The target was a MmcQ/YjbR family DNA-binding protein from Actinomycetota bacterium.

Target sequence: MVSWSEVEGIIATFRTCVPVAGDRREWCVNKKAIAWDRPLSQRDLKALGDQAPRGEVMAVHLPDVMIRDAWVQTVPGPCFVSPHFANYPAVLVDLEKADLQLVTELLNESYEYLLTR

Starting binder sequence: SRAGRILDELSAAMAQAETLRELNEVVRRFREEYPEEFADSAFVDQALDIYVKFLEQILERQRAQ

Folding the sequences together gives this model.
Amino acid sequence: MVSWSEVEGIIATFRTCVPVAGDRREWCVNKKAIAWDRPLSQRDLKALGDQAPRGEVMAVHLPDVMIRDAWVQTVPGPCFVSPHFANYPAVLVDLEKADLQLVTELLNESYEYLLTR
Amino acid sequence: SRAGRILDELSAAMAQAETLRELNEVVRRFREEYPEEFADSAFVDQALDIYVKFLEQILERQRAQ
């Protein structure tokens, strides 16, 4: 289980990464979102059925859909995708199932990718 | 085959990566050089399988530290 406070602690180590003003947590570098609070919609819940996460969900921007699919295949419990994200290069993370090592790895990967774009 | 040779080169390049950043740089470089192959879903499925193998190795090494 990873809290939003722990996510914020990791992101605080990222130079030039700033929070975005809004209703929900979001952080960006070079005006591109690294990660954001992305609650599941009713459409997501219908598509995922009984396996839908019931807690907090974070989206993390990754270099491409193939790399996103690799994370979902490698860490299938905490990492998932919904049909809304099928062609968008982001992974959804169930923060209840995730551990700090996984969240750190994903956030670092997103930051390093977006920092150089 | 051409695709088979490209996948062999991809695997060899990924084997040299020691970090996730390096692994993803290999993917970026090959996508840029072989855009037609990466537009083909069958090729991408095979590239994904190779990538997952090396992703797992890097994650395992980091967890052992």
């Amino acid at each position: 289980m990873v809290s939003w406070s722990e996510v914020e602690g990791i992101i605080a180590t990222f130079r030039t990464c700033v929070p975005v003003a809004g209703d929900r947590r979001e952080w960006c570098v070079n005006k591109k979102a690294i990660a954001w609070d992305r609650p599941l919609s009713q459409r997501d819940l219908k598509a995922l059925g009984d396996q839908a996460p019931r807690g907090e969900v974070m989206a993390v921007h990754l270099p491409d859909v193939m790399i996103r699919d690799a994370w979902v295949q490698t860490v299938p419990g905490p990492c998932f995708v919904s049909p809304h994200f099928a062609n968008y290069p982001a992974v959804l993370v169930d923060l209840e199932k995730a551990d700090l090592q996984l969240v750190t790895e994903l956030l670092n990967e997103s930051y390093e990718y977006l920092l150089t774009r | 085959s051409r695709a088979g040779r490209i996948l062999d080169e991809l695997s060899a390049a990924m084997a040299q990566a020691e970090t996730l950043r390096e692994l993803n740089e290999v993917v970026r470089r090959f996508r840029e050089e072989y855009p037609e192959e990466f537009a083909d879903s069958a090729f991408v499925d095979q590239a994904l399988d190779i990538y997952v193998k090396f992703l797992e190795q890097i994650l395992e090494r980091q967890r052992a530290q």

All structures and binding outcomes reported here were computed, not measured, and would need experiments to confirm them.

## Design 1: R63Y

Once R63Y was made in the starting binder, which served as the first parent sequence, the binder was predicted to grip the target more loosely than the parent did. Arg63 sits towards the end of the binder's helix 4, where its long side chain lay against the target's Gln101. Tyr63 rested on the same glutamine, so the contacts alone did not account for the loss. One plausible reason is that tyrosine gave up arginine's positive charge on a side of the target that carries acidic residues. The parent sequence was kept.

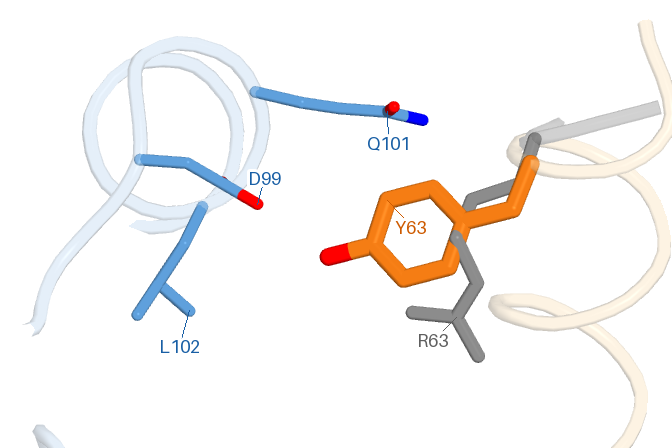
R63Y, with the old side chain in gray, the new one in orange and the target's Asp99, Gln101 and Leu102 in blue. Only one of the repeated predictions is pictured each time, with dashes for its possible hydrogen bonds; only those that persist from model to model count as bonds in the text.

## Design 2: L59F

As a variant of the parent sequence, L59F was predicted to be a far weaker binder of the target. Leu59, one helical turn before Arg63 on helix 4, packed against the target's Trp71 and Glu105. Phe59 kept both contacts and added Gln101 and Leu102, along with a hydrogen bond from its own backbone to Gln101. Elsewhere, the binder's Glu56 came to rest on Thr74, and Arg63 formed a salt bridge with Asp99 and a hydrogen bond to Gln101. A longer contact list therefore accompanied a much poorer prediction, and the contacts did not explain it. The bulkier aromatic ring may simply have fitted less well than leucine. The substitution was dropped.

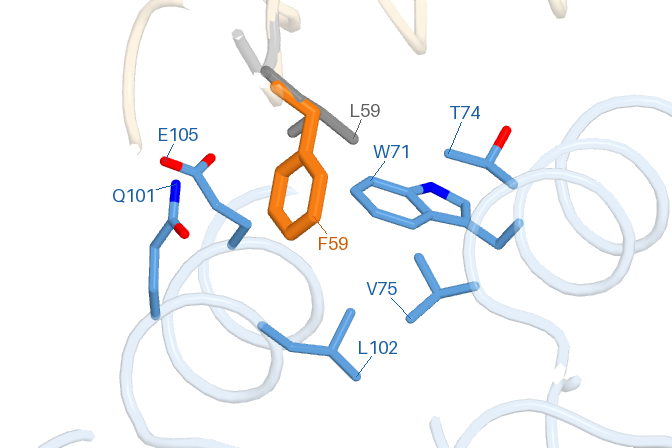
L59F beside the target's Trp71, Thr74, Val75, Gln101, Leu102 and Glu105.

## Design 3: N24R

Carrying N24R, the binder was modelled as forming an interaction with the target much weaker than that of the parent sequence. Asn24 lies on the binder's helix 2, where it packed against the target's Ile67 and hydrogen-bonded to Glu109. Arg24 turned to the acidic residues instead, packing against Glu109 and Glu112 and forming salt bridges with both, while the contact with Ile67 disappeared. Opposite charges should attract, yet the new pairs apparently did not make up for losing asparagine's combination of a nonpolar contact and a hydrogen bond. Asn24 was retained in the parent.

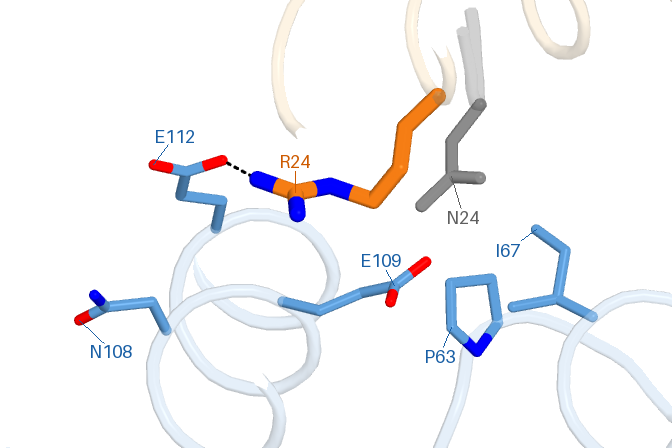
N24R beside the target's Pro63, Ile67, Asn108, Glu109 and Glu112.

## Design 4: L55N

For the L55N variant, binding was expected to be much weaker than the parent sequence's. Leu55 is on helix 4, and its nonpolar side chain packed against the target's Ala70 and Trp71. Asn55 could not be placed with confidence, so no dependable contact could be assigned to it. The likely reason is polarity: asparagine is a poor substitute for leucine against a small nonpolar residue and a large aromatic one. The parent sequence was unchanged.

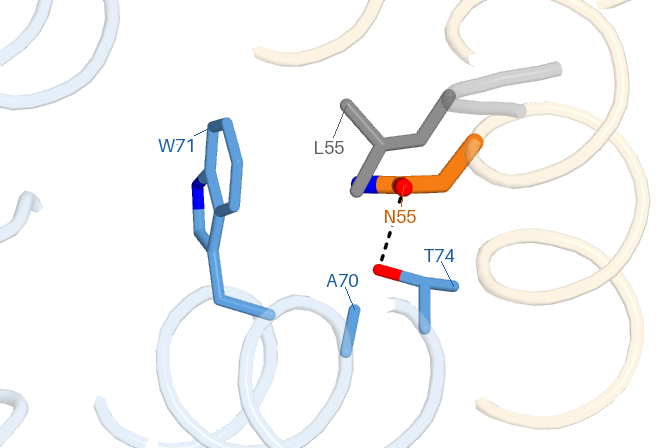
L55N beside the target's Ala70, Trp71 and Thr74.

## Design 5: L48F

For this binder, L48F was predicted to hinder binding strongly. Leu48, also on helix 4, packed against the target's Met66, Asp69 and Ala70. Phe48 held on to all three and reached Gln73 as well, and the binder's Glu56 gained a contact with Thr74. Nothing in these contacts accounted for the large predicted loss. It may be that the space filled by leucine did not readily accept a bulkier aromatic side chain. Leu48 stayed in the parent.

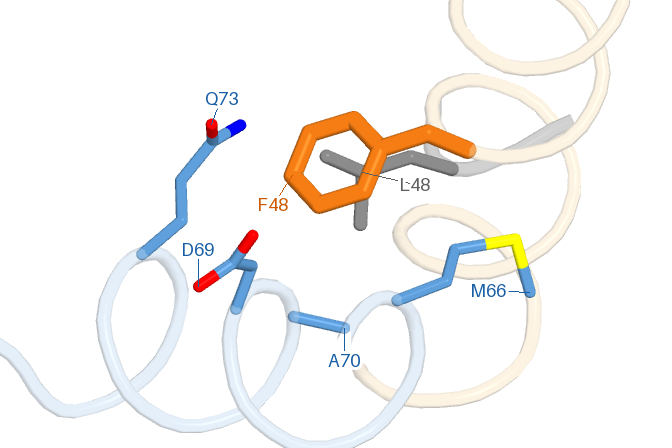
L48F beside the target's Met66, Asp69, Ala70 and Gln73.

## Design 6: N24E

N24E was predicted to render the binder far less potent at binding the target than the parent sequence. The starting point was again Asn24 on helix 2, in contact with the target's Ile67 and hydrogen-bonded to Glu109. Glu24 lost both interactions and packed against Pro63 instead. Around it, the binder's Leu20 gained a contact with Glu105, Arg21 formed a salt bridge with Glu112, and Glu56 touched Thr74. These gains did not rescue the design. A negative charge placed near the target's Glu109 would be expected to be repelled, although the arginine variant showed that reversing the charge was no remedy either. The parent kept its asparagine.

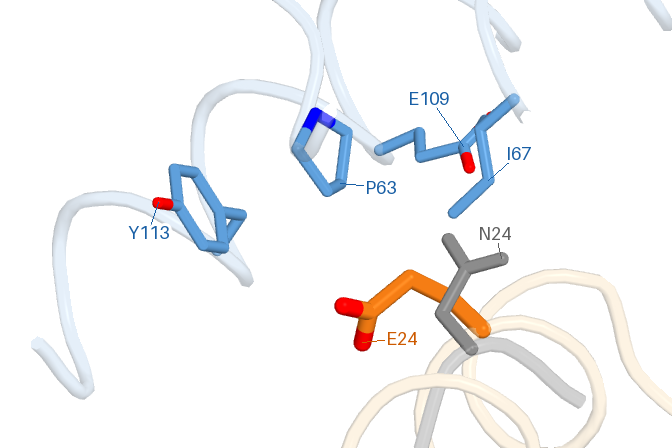
N24E beside the target's Pro63, Ile67, Glu109 and Tyr113.

## Design 7: S11N

Once S11N was made, the binder was predicted to grip the target about as tightly as the parent sequence did. Ser11 is on helix 1 and had no lasting contact with the target, and neither did Asn11. The one difference noted at the interface was a contact between the binder's Glu56 and the target's Thr74, some way from the substitution. Exchanging one polar side chain for another away from the interface would be expected to matter little. With no gain predicted, the parent sequence was carried on unaltered.

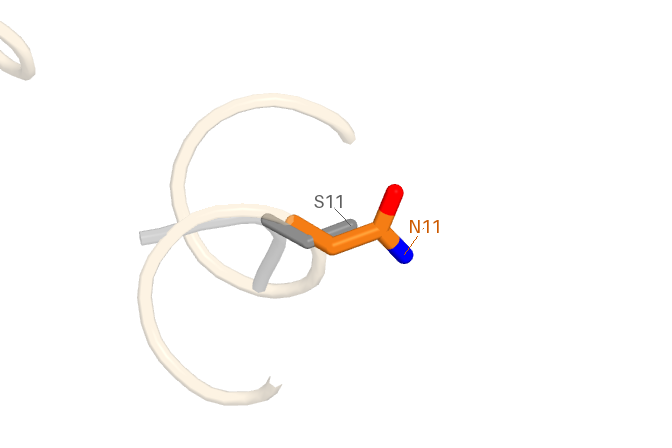
S11N, with no target residue close enough to be drawn.

## Design 8: L59H

As a variant of the parent sequence, L59H was predicted to be a much weaker binder of the target. Leu59 on helix 4 packed against the target's Trp71 and Glu105, the same contacts that were in play for L59F. Unlike Phe59, which was modelled with many contacts, His59 had no reliably predicted position. Histidine is more polar than leucine and differently shaped, so it probably made a poorer partner for the tryptophan. Both ring-bearing replacements tried at this position had now fallen well short, and Leu59 remained.

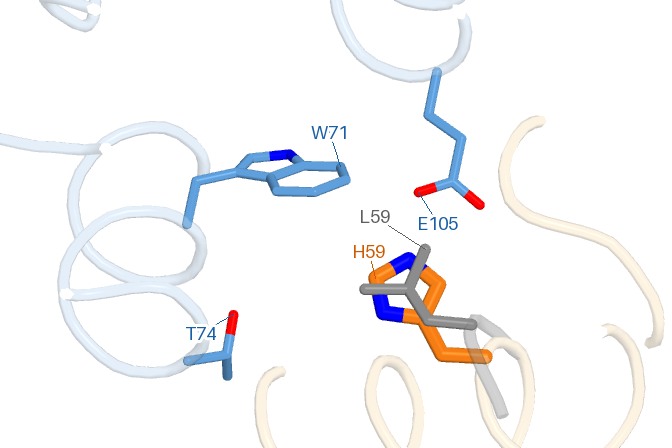
L59H beside the target's Trp71, Thr74 and Glu105.

## Design 9: V27M

Carrying V27M, the binder was modelled as forming an interaction with the target far weaker than that of the parent sequence. Val27 sits on helix 2, one turn after Asn24, and its compact side chain packed against the target's Met66. Met27 is also nonpolar, but the model could not settle on a position for it, and the contact with Met66 was no longer assured. The longer, more flexible side chain may have been too large for the space that valine occupied. Val27 was kept.

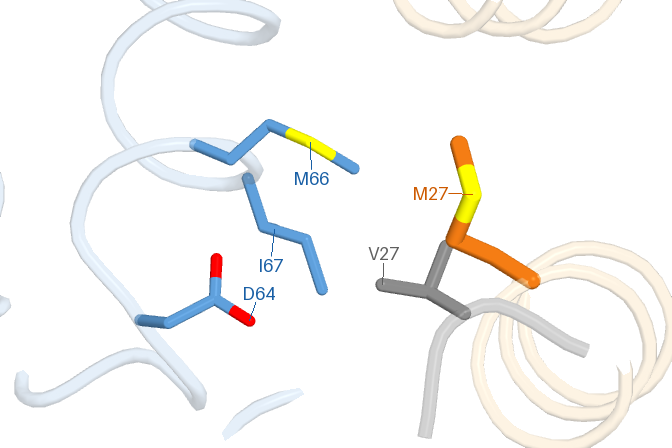
V27M beside the target's Asp64, Met66 and Ile67.

## Design 10: L55M

For the L55M variant, binding was expected to be stronger than the parent sequence's. Leu55 on helix 4 packed against the target's Ala70 and Trp71. Met55 preserved both contacts and extended to Thr74. Methionine is nonpolar like leucine but longer and more flexible, which may have let it cover more of the target without giving up the existing packing. This contrasted with L55N, where a polar side chain at the same position lost its defined placement. L55M was adopted, and the sequence carrying it became the new parent.

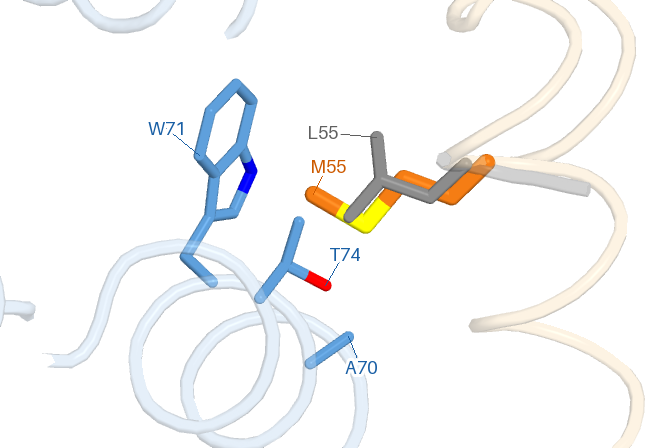
L55M beside the target's Ala70, Trp71 and Thr74.

## Design 11: Y51N

For this binder, now carrying Met55, Y51N was predicted to hinder binding severely. Tyr51 lies one turn before Met55 on helix 4 and packed against three target residues: Met66, Ile67 and Ala70. Asn51 touched only Met66. The surroundings shifted too. The binder's Val27 gained Ile67, Arg28 gained Tyr113 and Phe38 gained Met66, while Val44 and Leu48 lost their contacts with Met66 and Arg63 lost Gln101. The simplest reading is that asparagine was too small and too polar to replace the broad aromatic surface of tyrosine. The substitution was rejected.

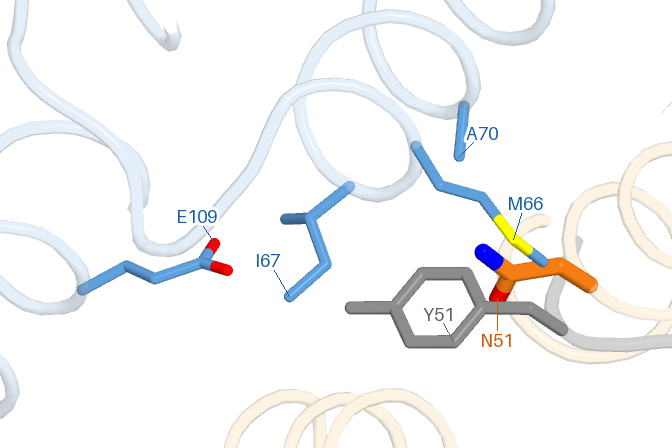
Y51N beside the target's Met66, Ile67, Ala70 and Glu109.

## Design 12: V52W

V52W was predicted to render the binder far less potent at binding the target than the parent sequence. Val52 is on helix 4, next to Tyr51, and packed against the target's Ala70. Trp52 had no confidently predicted position, so even that single contact could not be relied on. Tryptophan is much larger than valine, and its bulk was probably hard to accommodate where the two proteins met. Val52 remained in the parent.

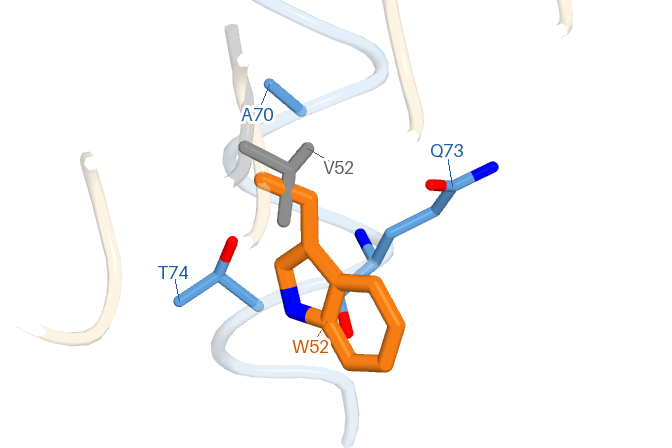
V52W beside the target's Ala70, Gln73 and Thr74.

## Design 13: V52I

Once V52I was made, the binder was predicted to grip the target more tightly than the parent sequence did. Val52 had touched only the target's Ala70. Ile52 kept that contact and added Gln73 and Thr74. Isoleucine is just one carbon larger than valine and equally nonpolar, so it likely gained reach without the bulk that tryptophan had brought to the same position. V52I was accepted, giving a new parent sequence with both Met55 and Ile52.

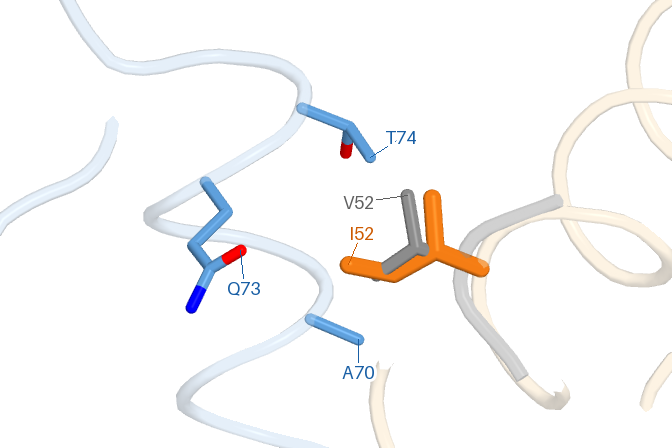
V52I beside the target's Ala70, Gln73 and Thr74.

## Design 14: N24S

As a variant of the parent sequence, N24S was predicted to be a far weaker binder of the target. Asn24 still packed against the target's Ile67 and hydrogen-bonded to Glu109. Ser24 had only marginal contact with those two residues. Changes spread to helix 4, where Ile52 and Glu56 both lost Thr74 and Leu59 lost Trp71, although Leu20 on helix 2 gained Trp71. Serine is polar and uncharged like asparagine but shorter, which may explain why it could not hold the same partners. Asn24 was left in place.

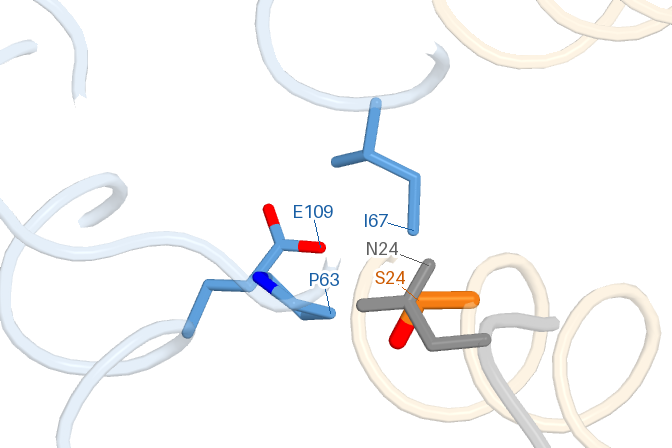
N24S beside the target's Pro63, Ile67 and Glu109.

## Design 15: E18R

Carrying E18R, the binder was modelled as forming an interaction with the target that matched that of the parent sequence. Glu18 sits in a loop of the binder, without a stable contact to the target, and Arg18 made none either. The substitution reversed the charge at this position, but with no target residue nearby, the change had little to act on. It was not carried forward.

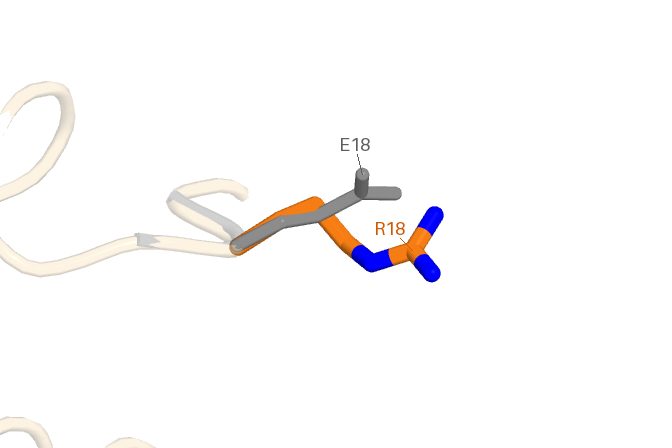
E18R, with no target residue close enough to be drawn.

## Design 16: V27A

For the V27A variant, binding was expected to be weaker than the parent sequence's. Val27 on helix 2 packed against the target's Met66, whereas Ala27 only grazed it. Alanine is nonpolar but smaller, so it probably left part of the methionine uncovered. Together with V27M, this result suggested that a side chain of about valine's size suited the position better than a shorter or a longer one. The parent sequence was retained.

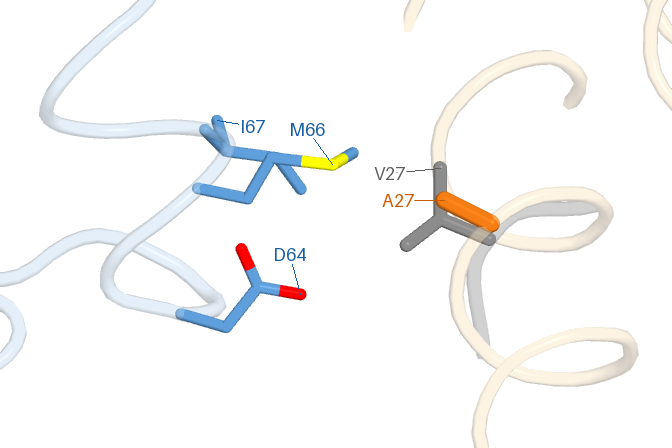
V27A beside the target's Asp64, Met66 and Ile67.

## Design 17: L20N

For this binder, L20N was predicted to hinder binding. Leu20 is on helix 2, one turn before Asn24, and in the parent it made only light contact with the target's Trp71 and Glu109. Asn20 made the same light contacts, so they did not explain the result. Replacing a nonpolar side chain with a polar one beside the tryptophan may have carried a cost. Leu20 was kept.

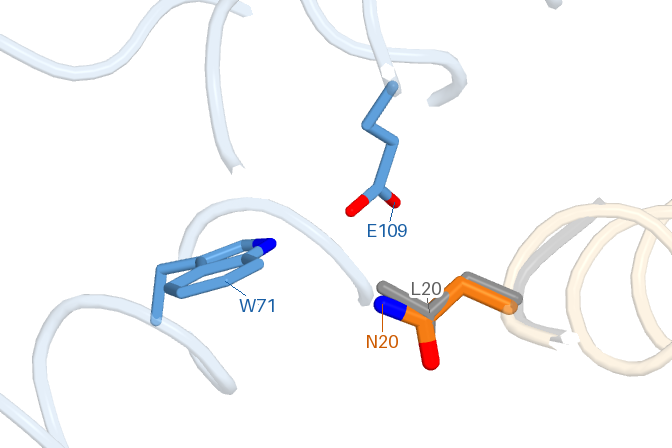
L20N beside the target's Trp71 and Glu109.

## Final design

The final parent sequence was the overall best. It differed from the starting binder by L55M plus V52I, and was predicted to bind the target far more strongly.

Final binder sequence: SRAGRILDELSAAMAQAETLRELNEVVRRFREEYPEEFADSAFVDQALDIYIKFMEQILERQRAQ

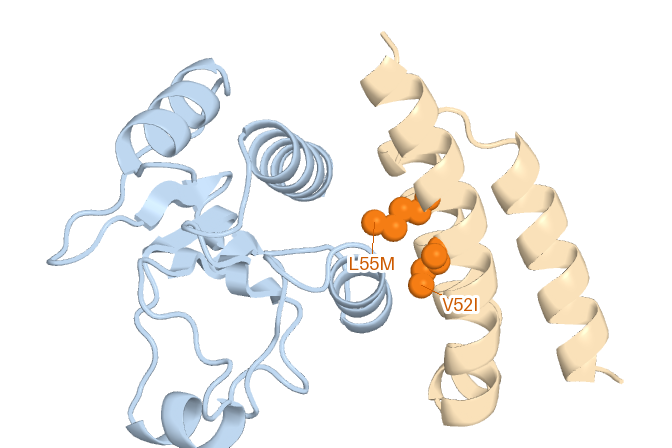
The whole final complex, with the target in pale blue, the binder in pale orange and the substituted side chains as orange spheres.

## What this target wants from a binder

The predictions favored a largely nonpolar face on the binder's helix 4, laid against the target's stretch from Met66 to Thr74. Within it, position 55 favored a long, flexible, nonpolar side chain: methionine surpassed leucine, and asparagine failed. Position 52 favored a modest nonpolar one, with isoleucine ahead of valine and tryptophan far behind. Leucine was preferred at 48 over phenylalanine, and at 59 over phenylalanine and histidine. Tyrosine was favored at 51, though only asparagine was tried against it.

Helix 2 was expected to contribute a smaller, more exacting set of contacts. Asparagine at 24 met both Ile67 and Glu109, and arginine, glutamate and serine were all much poorer there. Valine at 27 suited Met66 better than alanine or methionine, and leucine at 20 was preferred to asparagine.

Charge appeared useful at the edges. Arg31 paired with the target's Asp64, although no replacement was tested. Arg63 was favored over tyrosine, and in the final model it lay against Gln101 and formed a salt bridge with Glu105.

The predictions advised against polar replacements in the nonpolar face, and against added bulk where a smaller side chain already fitted. They also cautioned against judging a design by its number of contacts, since L59F and L48F gained contacts and still fared far worse. The single substitutions tried at positions 11 and 18, away from the target, made little predicted difference.